Mutations in a minibinder against a phage glutaredoxin-domain protein

The target is a glutaredoxin domain-containing protein from an unclassified member of the Caudoviricetes, the tailed phages. Its site is a mostly helical surface that mixes hydrophobic and charged side chains, and the binder is an 82-residue helical protein. All structures and outcomes described here come from computation, and none reflects a measured affinity.

Target sequence: MIQIYGIDDCRWCEKTKVLLDTAGKEYSYTQIEDANKQAFMDGFQLVYPDSPRTFPRVTVVVQDPEKFEPVVKLIGGFDEILEEVLHERV

Starting binder sequence: MSLLENFLKLAIKLLERARRENGDDKEEELIEKFKELFRKDLKDALEFIRRLQRTVDDEEAEEIIEIIITLFERYIRKKKKN

Co-folded model of the target and the binder:
Amino acid sequence: MIQIYGIDDCRWCEKTKVLLDTAGKEYSYTQIEDANKQAFMDGFQLVYPDSPRTFPRVTVVVQDPEKFEPVVKLIGGFDEILEEVLHERV
Amino acid sequence: MSLLENFLKLAIKLLERARRENGDDKEEELIEKFKELFRKDLKDALEFIRRLQRTVDDEEAEEIIEIIITLFERYIRKKKKN
């Protein structure tokens, strides 16, 4: 399951949705309100310390057969999810 | 399916979507011309897309064409490193 985190007035967030729609990929889109952007990114960087504080942020939920819970893998932004689509990794 | 085939398929789908958003139903030949250029020289195909971008009036169509240009730029950059 592809998860997109975006903000209002975000050109690349919109392009990410267009890319995935056109490629026939299912995704969820969560818009982060301006008031919550810092708290969201603080929490996001606790899980992904090397992540930029930019939008969009894209993750994929993968089921690891060796783990009790699904794993959420960071993909990155638009450029990174595009690469995954081209290589058919999502 | 090869990476180049995936690229072509995605680019065609994006181009078809952009044409629908722009209301452009007269130029089905644009898709066939793009395929021809793509098979011969990716730089010529990219220039074709950049010229098309300059003729598009619709904002959504223009955004879609920018995605196509990004595809080309990333792919061509990788081939130059090889």

The starting binder uses its first and fourth helices. On helix 1, Leu3 and Asn6 meet target residues Leu86 to Glu88, Leu10 lies against target Leu19 and Ala23, and Leu14 and Arg17 meet target Thr22. On helix 4, Ile67, Thr70 and Leu71 together cover target Lys15, Val18, Phe78, Leu82 and Leu86, while Glu66, Arg74 and Lys78 form salt bridges. Each variant is made from the running best and compared with it.

In the computational screen, M1R/E63D is predicted to strengthen binding. Binder Met1, in a loop, only grazes target Glu88, whereas Arg1 forms a salt bridge with it. On helix 4, Glu63 hardly reaches target Lys15, but the shorter Asp63 rests against it and pairs with target Arg11. Either new charge pair could explain the gain, as could added binder contacts with target Val18. Both mutations are carried forward.

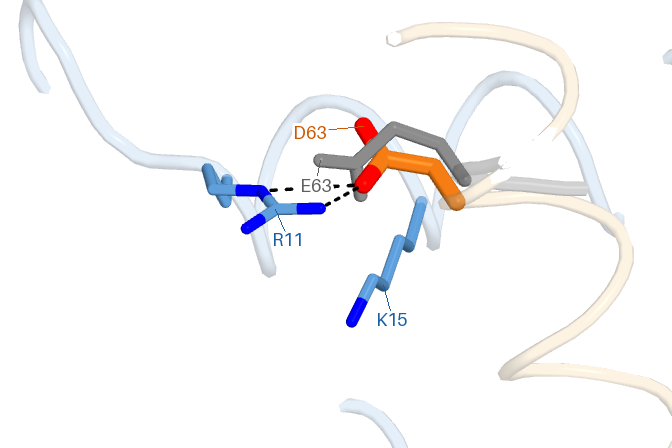
E63D is shown near target Arg11 and Lys15, with the old side chain in gray, the new one in orange and target residues in blue. These views use one predicted model apiece and draw its polar contacts as dashes; some don't hold up in repeat predictions, and the text doesn't count them.

If F7A is made in this binder, predicted binding goes down, and the mutation is dropped. Both Phe7 and Ala7, on helix 1, make only marginal contact with target Leu86. Elsewhere, binder Arg1 loses its salt bridge and binder Leu71 leaves target Leu82, which suggests that the large ring helps hold neighboring side chains in place.

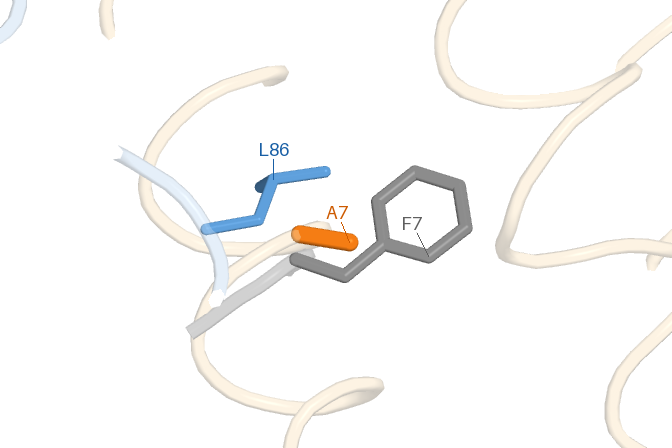
F7A is shown with target Leu86.

Against the target, the L3W/L14S variant is predicted to perform far worse than the running best. Binder Leu3 normally lies against target Leu86 and His87, and Leu14 against target Thr22, but the variant has no reliably modelled binding position. Tryptophan may crowd one end of helix 1, or serine may remove needed hydrophobic surface further along. Neither is kept.

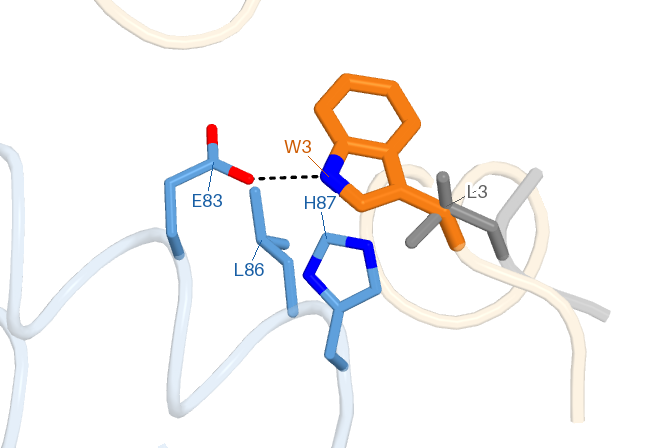
L3W is shown with target Glu83, Leu86 and His87.

As a variant of the running best, T70L is expected to bind about equally well. Thr70, on binder helix 4, skims target Phe78, Asp79 and Leu82, while leucine settles against target Trp12 and Phe78. These rings are natural partners for a hydrophobic side chain, but the contact brings no net gain here, and binder Arg17 loses touch with target Val18. The running best retains Thr70.

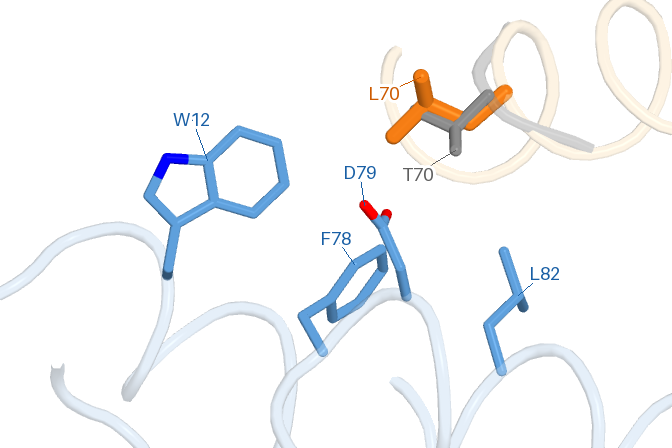
T70L is shown with target Trp12, Phe78, Asp79 and Leu82.

The screen predicts that L10E/R74L greatly weakens binding. Binder Leu10 covers the nonpolar target residues Leu19 and Ala23, and binder Arg74 forms salt bridges with target Asp79 and Glu83. With the mutations, no dependable complex emerges. Placing a charge on a hydrophobic patch and removing one from an acidic patch are both plausible causes, and the pair is discarded.

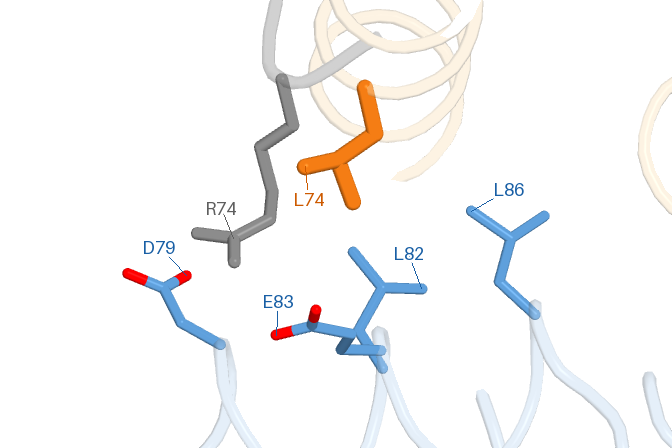
R74L is shown with target Asp79, Leu82, Glu83 and Leu86.

With L71W/R74F in the binder, modelled binding falls sharply. Trp71 keeps the contacts of Leu71 with target Leu82 and Leu86, but Phe74 finds no lasting partner in place of the arginine's salt bridges. Binder Glu66 also loses its bridges to target Arg11 and Lys15. The missing charge or the bulk of two new rings may unsettle helix 4, and neither mutation is retained.

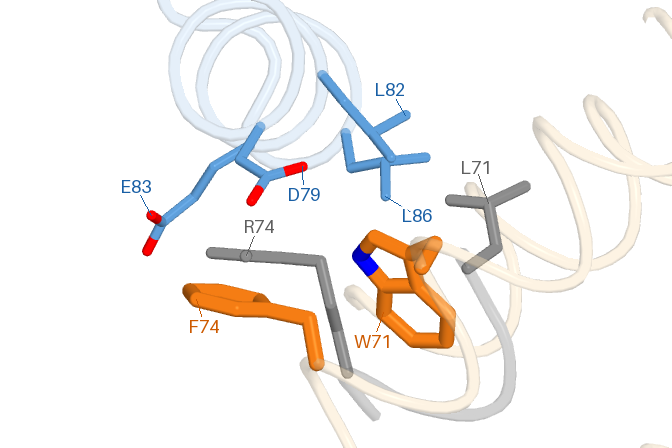
L71W/R74F is shown with target Asp79, Leu82, Glu83 and Leu86.

The L3H/D63Q variant performs worse than the running best in the predictions. Binder His3 hydrogen-bonds to target His87 but gives up the leucine's contact with target Leu86. Neutral Gln63 lacks the aspartate's salt bridge to target Arg11 and only brushes target Lys15. The new hydrogen bond apparently does not offset these losses, so the running best stands.

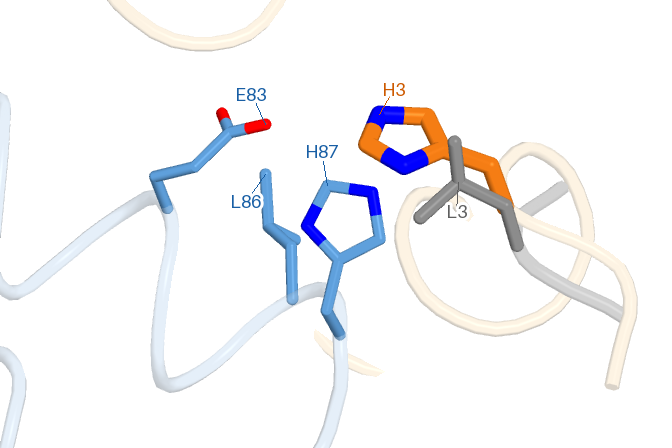
L3H is shown with target Glu83, Leu86 and His87.

N6Y is predicted to be a much weaker binder than the running best and is set aside. Asn6, on binder helix 1, hydrogen-bonds to the backbone of target Leu86 and sits against Leu86 and Glu88. With tyrosine, the binder cannot be placed with confidence. A compact amide probably suits this close approach to the backbone, which a long aromatic side chain cannot reproduce.

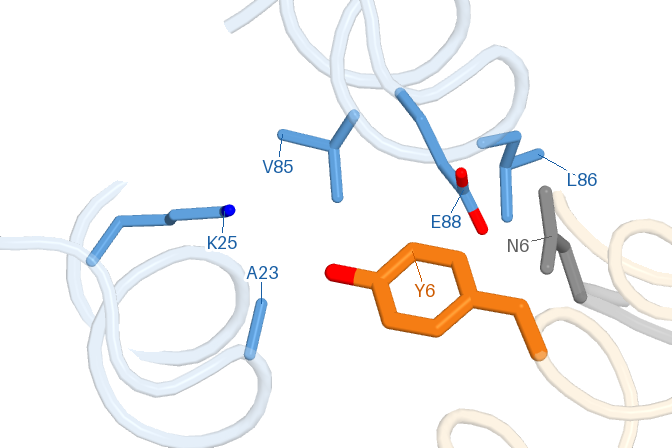
N6Y is shown with target Ala23, Lys25, Val85, Leu86 and Glu88.

In the screen, R17F/E59N is predicted to weaken binding substantially, and it is not adopted. Binder Arg17 hydrogen-bonds to target Thr22 and lies along target Val18, while Glu59, on binder helix 4, has no consistent target contact. The variant yields no trustworthy arrangement of the two chains. Phenylalanine cannot replace the hydrogen bond, although a contribution from E59N cannot be excluded.

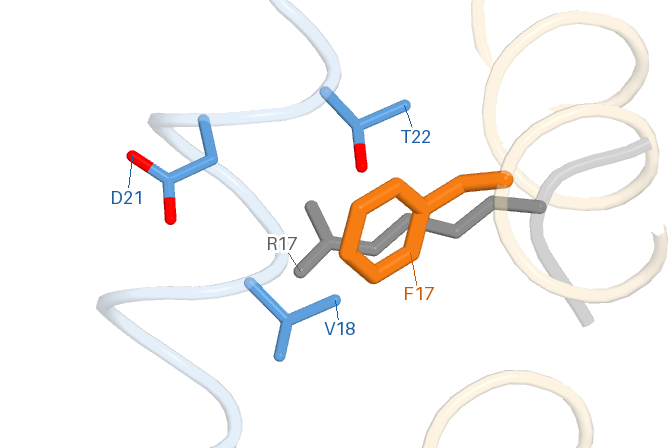
R17F is shown with target Val18, Asp21 and Thr22.

Making L3K/R17Y also lowers predicted binding steeply. Lysine brings a charge to the spot where binder Leu3 meets target Leu86 and His87, and tyrosine puts a rigid ring where flexible Arg17 reaches target Val18 and Thr22. The model again settles on no credible complex. Either mutation could be responsible, and both are dropped.

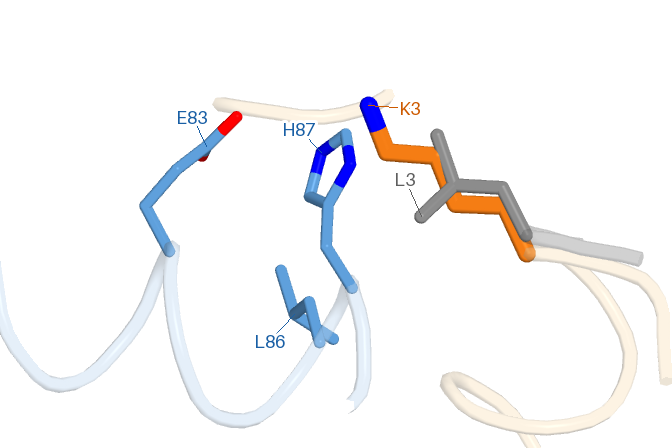
L3K is shown with target Glu83, Leu86 and His87.

Against the target, the L3I variant is computed to perform on par with the running best. Binder Ile3 keeps the contact with target His87 and loses the one with Leu86. The position thus seems to tolerate another aliphatic residue of the same size, even without the Leu86 contact. Leu3 stays.

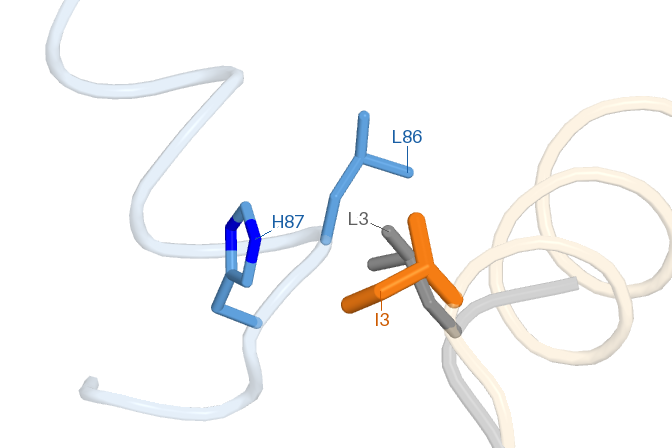
L3I is shown with target Leu86 and His87.

As a variant of the running best, D63I is a stronger predicted binder, and it is carried forward. Binder position 63 gives up its salt bridge to target Arg11, stays against target Lys15 and now reaches target Val18. Binder Ile67 also gains contact with target Leu19, though a few helix 1 contacts lapse. Covering the valine and the lysine's hydrocarbon stem appears to be worth more than the charge pair.

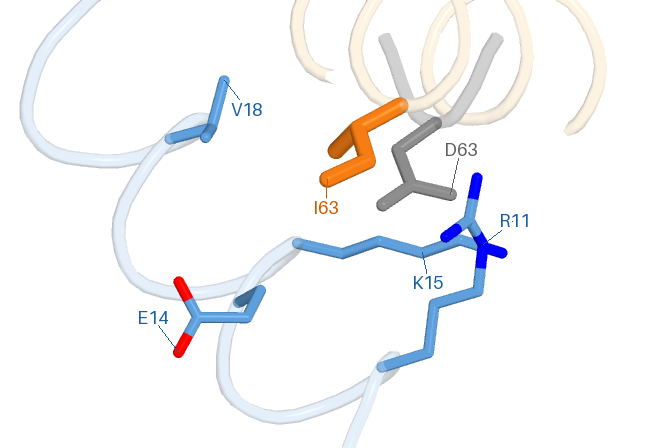
D63I is shown with target Arg11, Glu14, Lys15 and Val18.

The screen predicts that F7I/E66S leaves binding essentially unchanged. Binder Ile7 makes fuller contact with target Leu86 than Phe7 does. Ser66 replaces the glutamate's salt bridges to target Arg11 and Lys15 with a hydrogen bond to Lys15, while binder Glu62 picks up Arg11. These changes may compensate for one another, and the running best keeps Phe7 and Glu66.

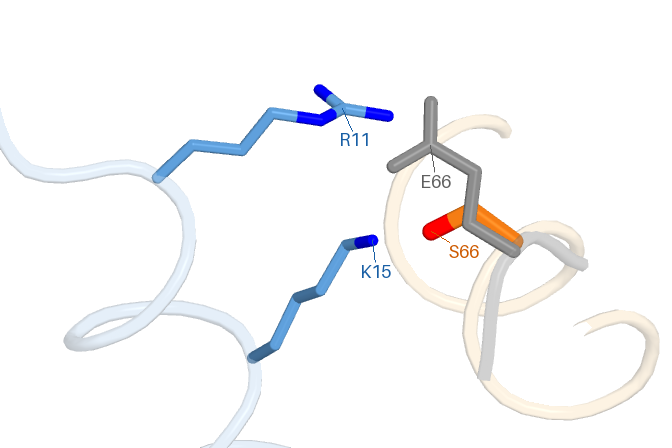
E66S is shown with target Arg11 and Lys15.

If I63Q is made, expected binding goes down. Binder Gln63 only skirts target Glu14 and Lys15, where isoleucine rests on Lys15 and Val18, and binder Ile67 loses target Leu19. Glutamine offers neither the hydrophobic cover of isoleucine nor the charge of aspartate, which probably explains the decline. Ile63 is retained.

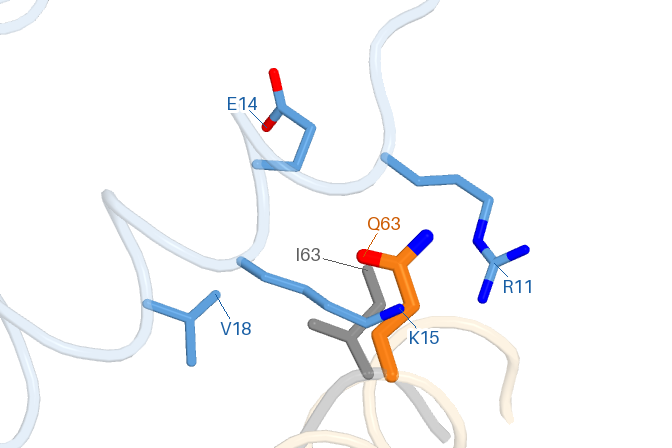
I63Q is shown with target Arg11, Glu14, Lys15 and Val18.

The N22A variant performs about as well as the running best in the model and is not taken up. Neither Asn22 nor Ala22, on binder helix 1, has a persistent target contact, consistent with a position outside the interface.

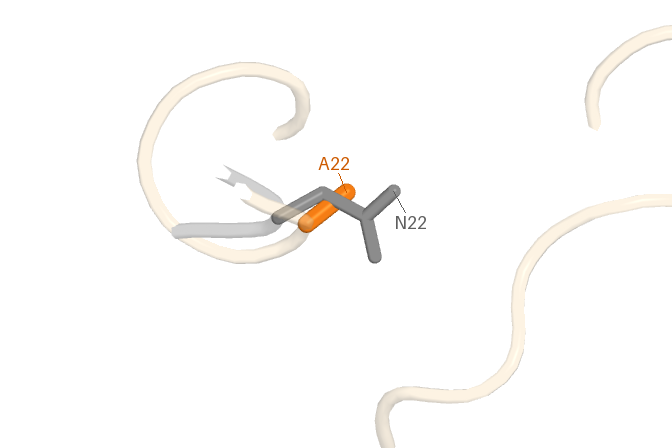
N22A is shown with no target residue close enough to be drawn.

Relative to the running best, T70L/F72I is predicted to be a much stronger binder, and both mutations are kept. Binder Leu70 again turns the threonine's marginal contacts into packing against target Trp12 and Phe78. Position 72, also on helix 4, has no stable target contact with either side chain. Binder Phe7, Leu10 and Ile63 gain contacts, while Leu3, Ile67 and Arg74 each lose one. Because T70L alone is neutral in the earlier Asp63 background, the gain may depend on Ile63, on an indirect effect of Ile72, or on both, and the contacts do not settle which.

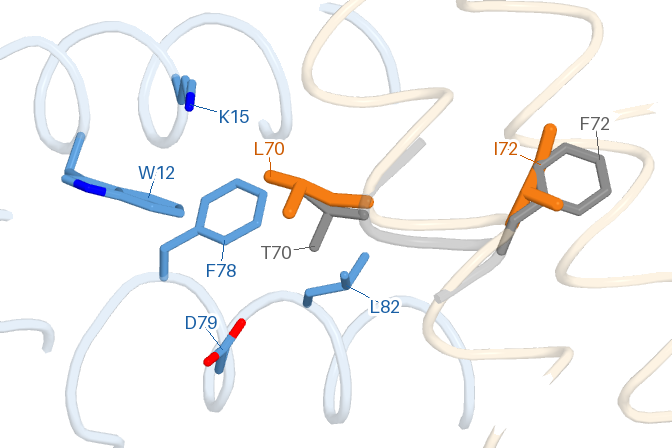
T70L/F72I is shown with target Trp12, Lys15, Phe78, Asp79 and Leu82.

The best design overall carries M1R/E63I/T70L/F72I relative to the start. It is predicted to bind far better than the starting binder, with a confidently modelled interface, although Arg1 and Leu71 no longer figure among its main contacts.

Final binder sequence: RSLLENFLKLAIKLLERARRENGDDKEEELIEKFKELFRKDLKDALEFIRRLQRTVDDEEAEIIIEIIILLIERYIRKKKKN

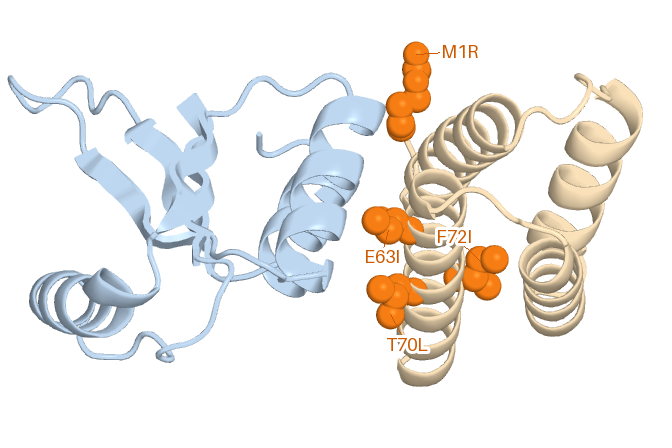
The final complex is shown with the target in pale blue, the binder in pale orange and the side chains that differ from the start as orange spheres.

The predictions favor a binder that covers this target's hydrophobic surface with medium-sized aliphatic side chains. On binder helix 4, Ile63, Ile64 and Ile67 gather around target Val18, and Leu70, favored together with Ile72, meets target Trp12 and Phe78. On helix 1, they favor leucine or isoleucine at position 3, a sizable hydrophobic residue at 7, and leucines at 10 and 14 facing target Leu19, Ala23 and Thr22.

Among the polar contacts, the predictions favor keeping binder Asn6 at the backbone of target Leu86, Arg17 at target Thr22, and Arg74 and Lys78 opposite the target's acidic Asp79 and Glu83 patch. Acidic binder residues complement target Arg11 and Lys15, though Glu66 appears replaceable, at least alongside F7I. The clearest substitutions to avoid are tyrosine at binder position 6, alanine at 7 and glutamine at 63. Bulky or charged residues at 3, a charge at 10, serine at 14, aromatics at 17, tryptophan at 71 and hydrophobic residues at 74 are also disfavored, but that evidence comes only from paired mutations.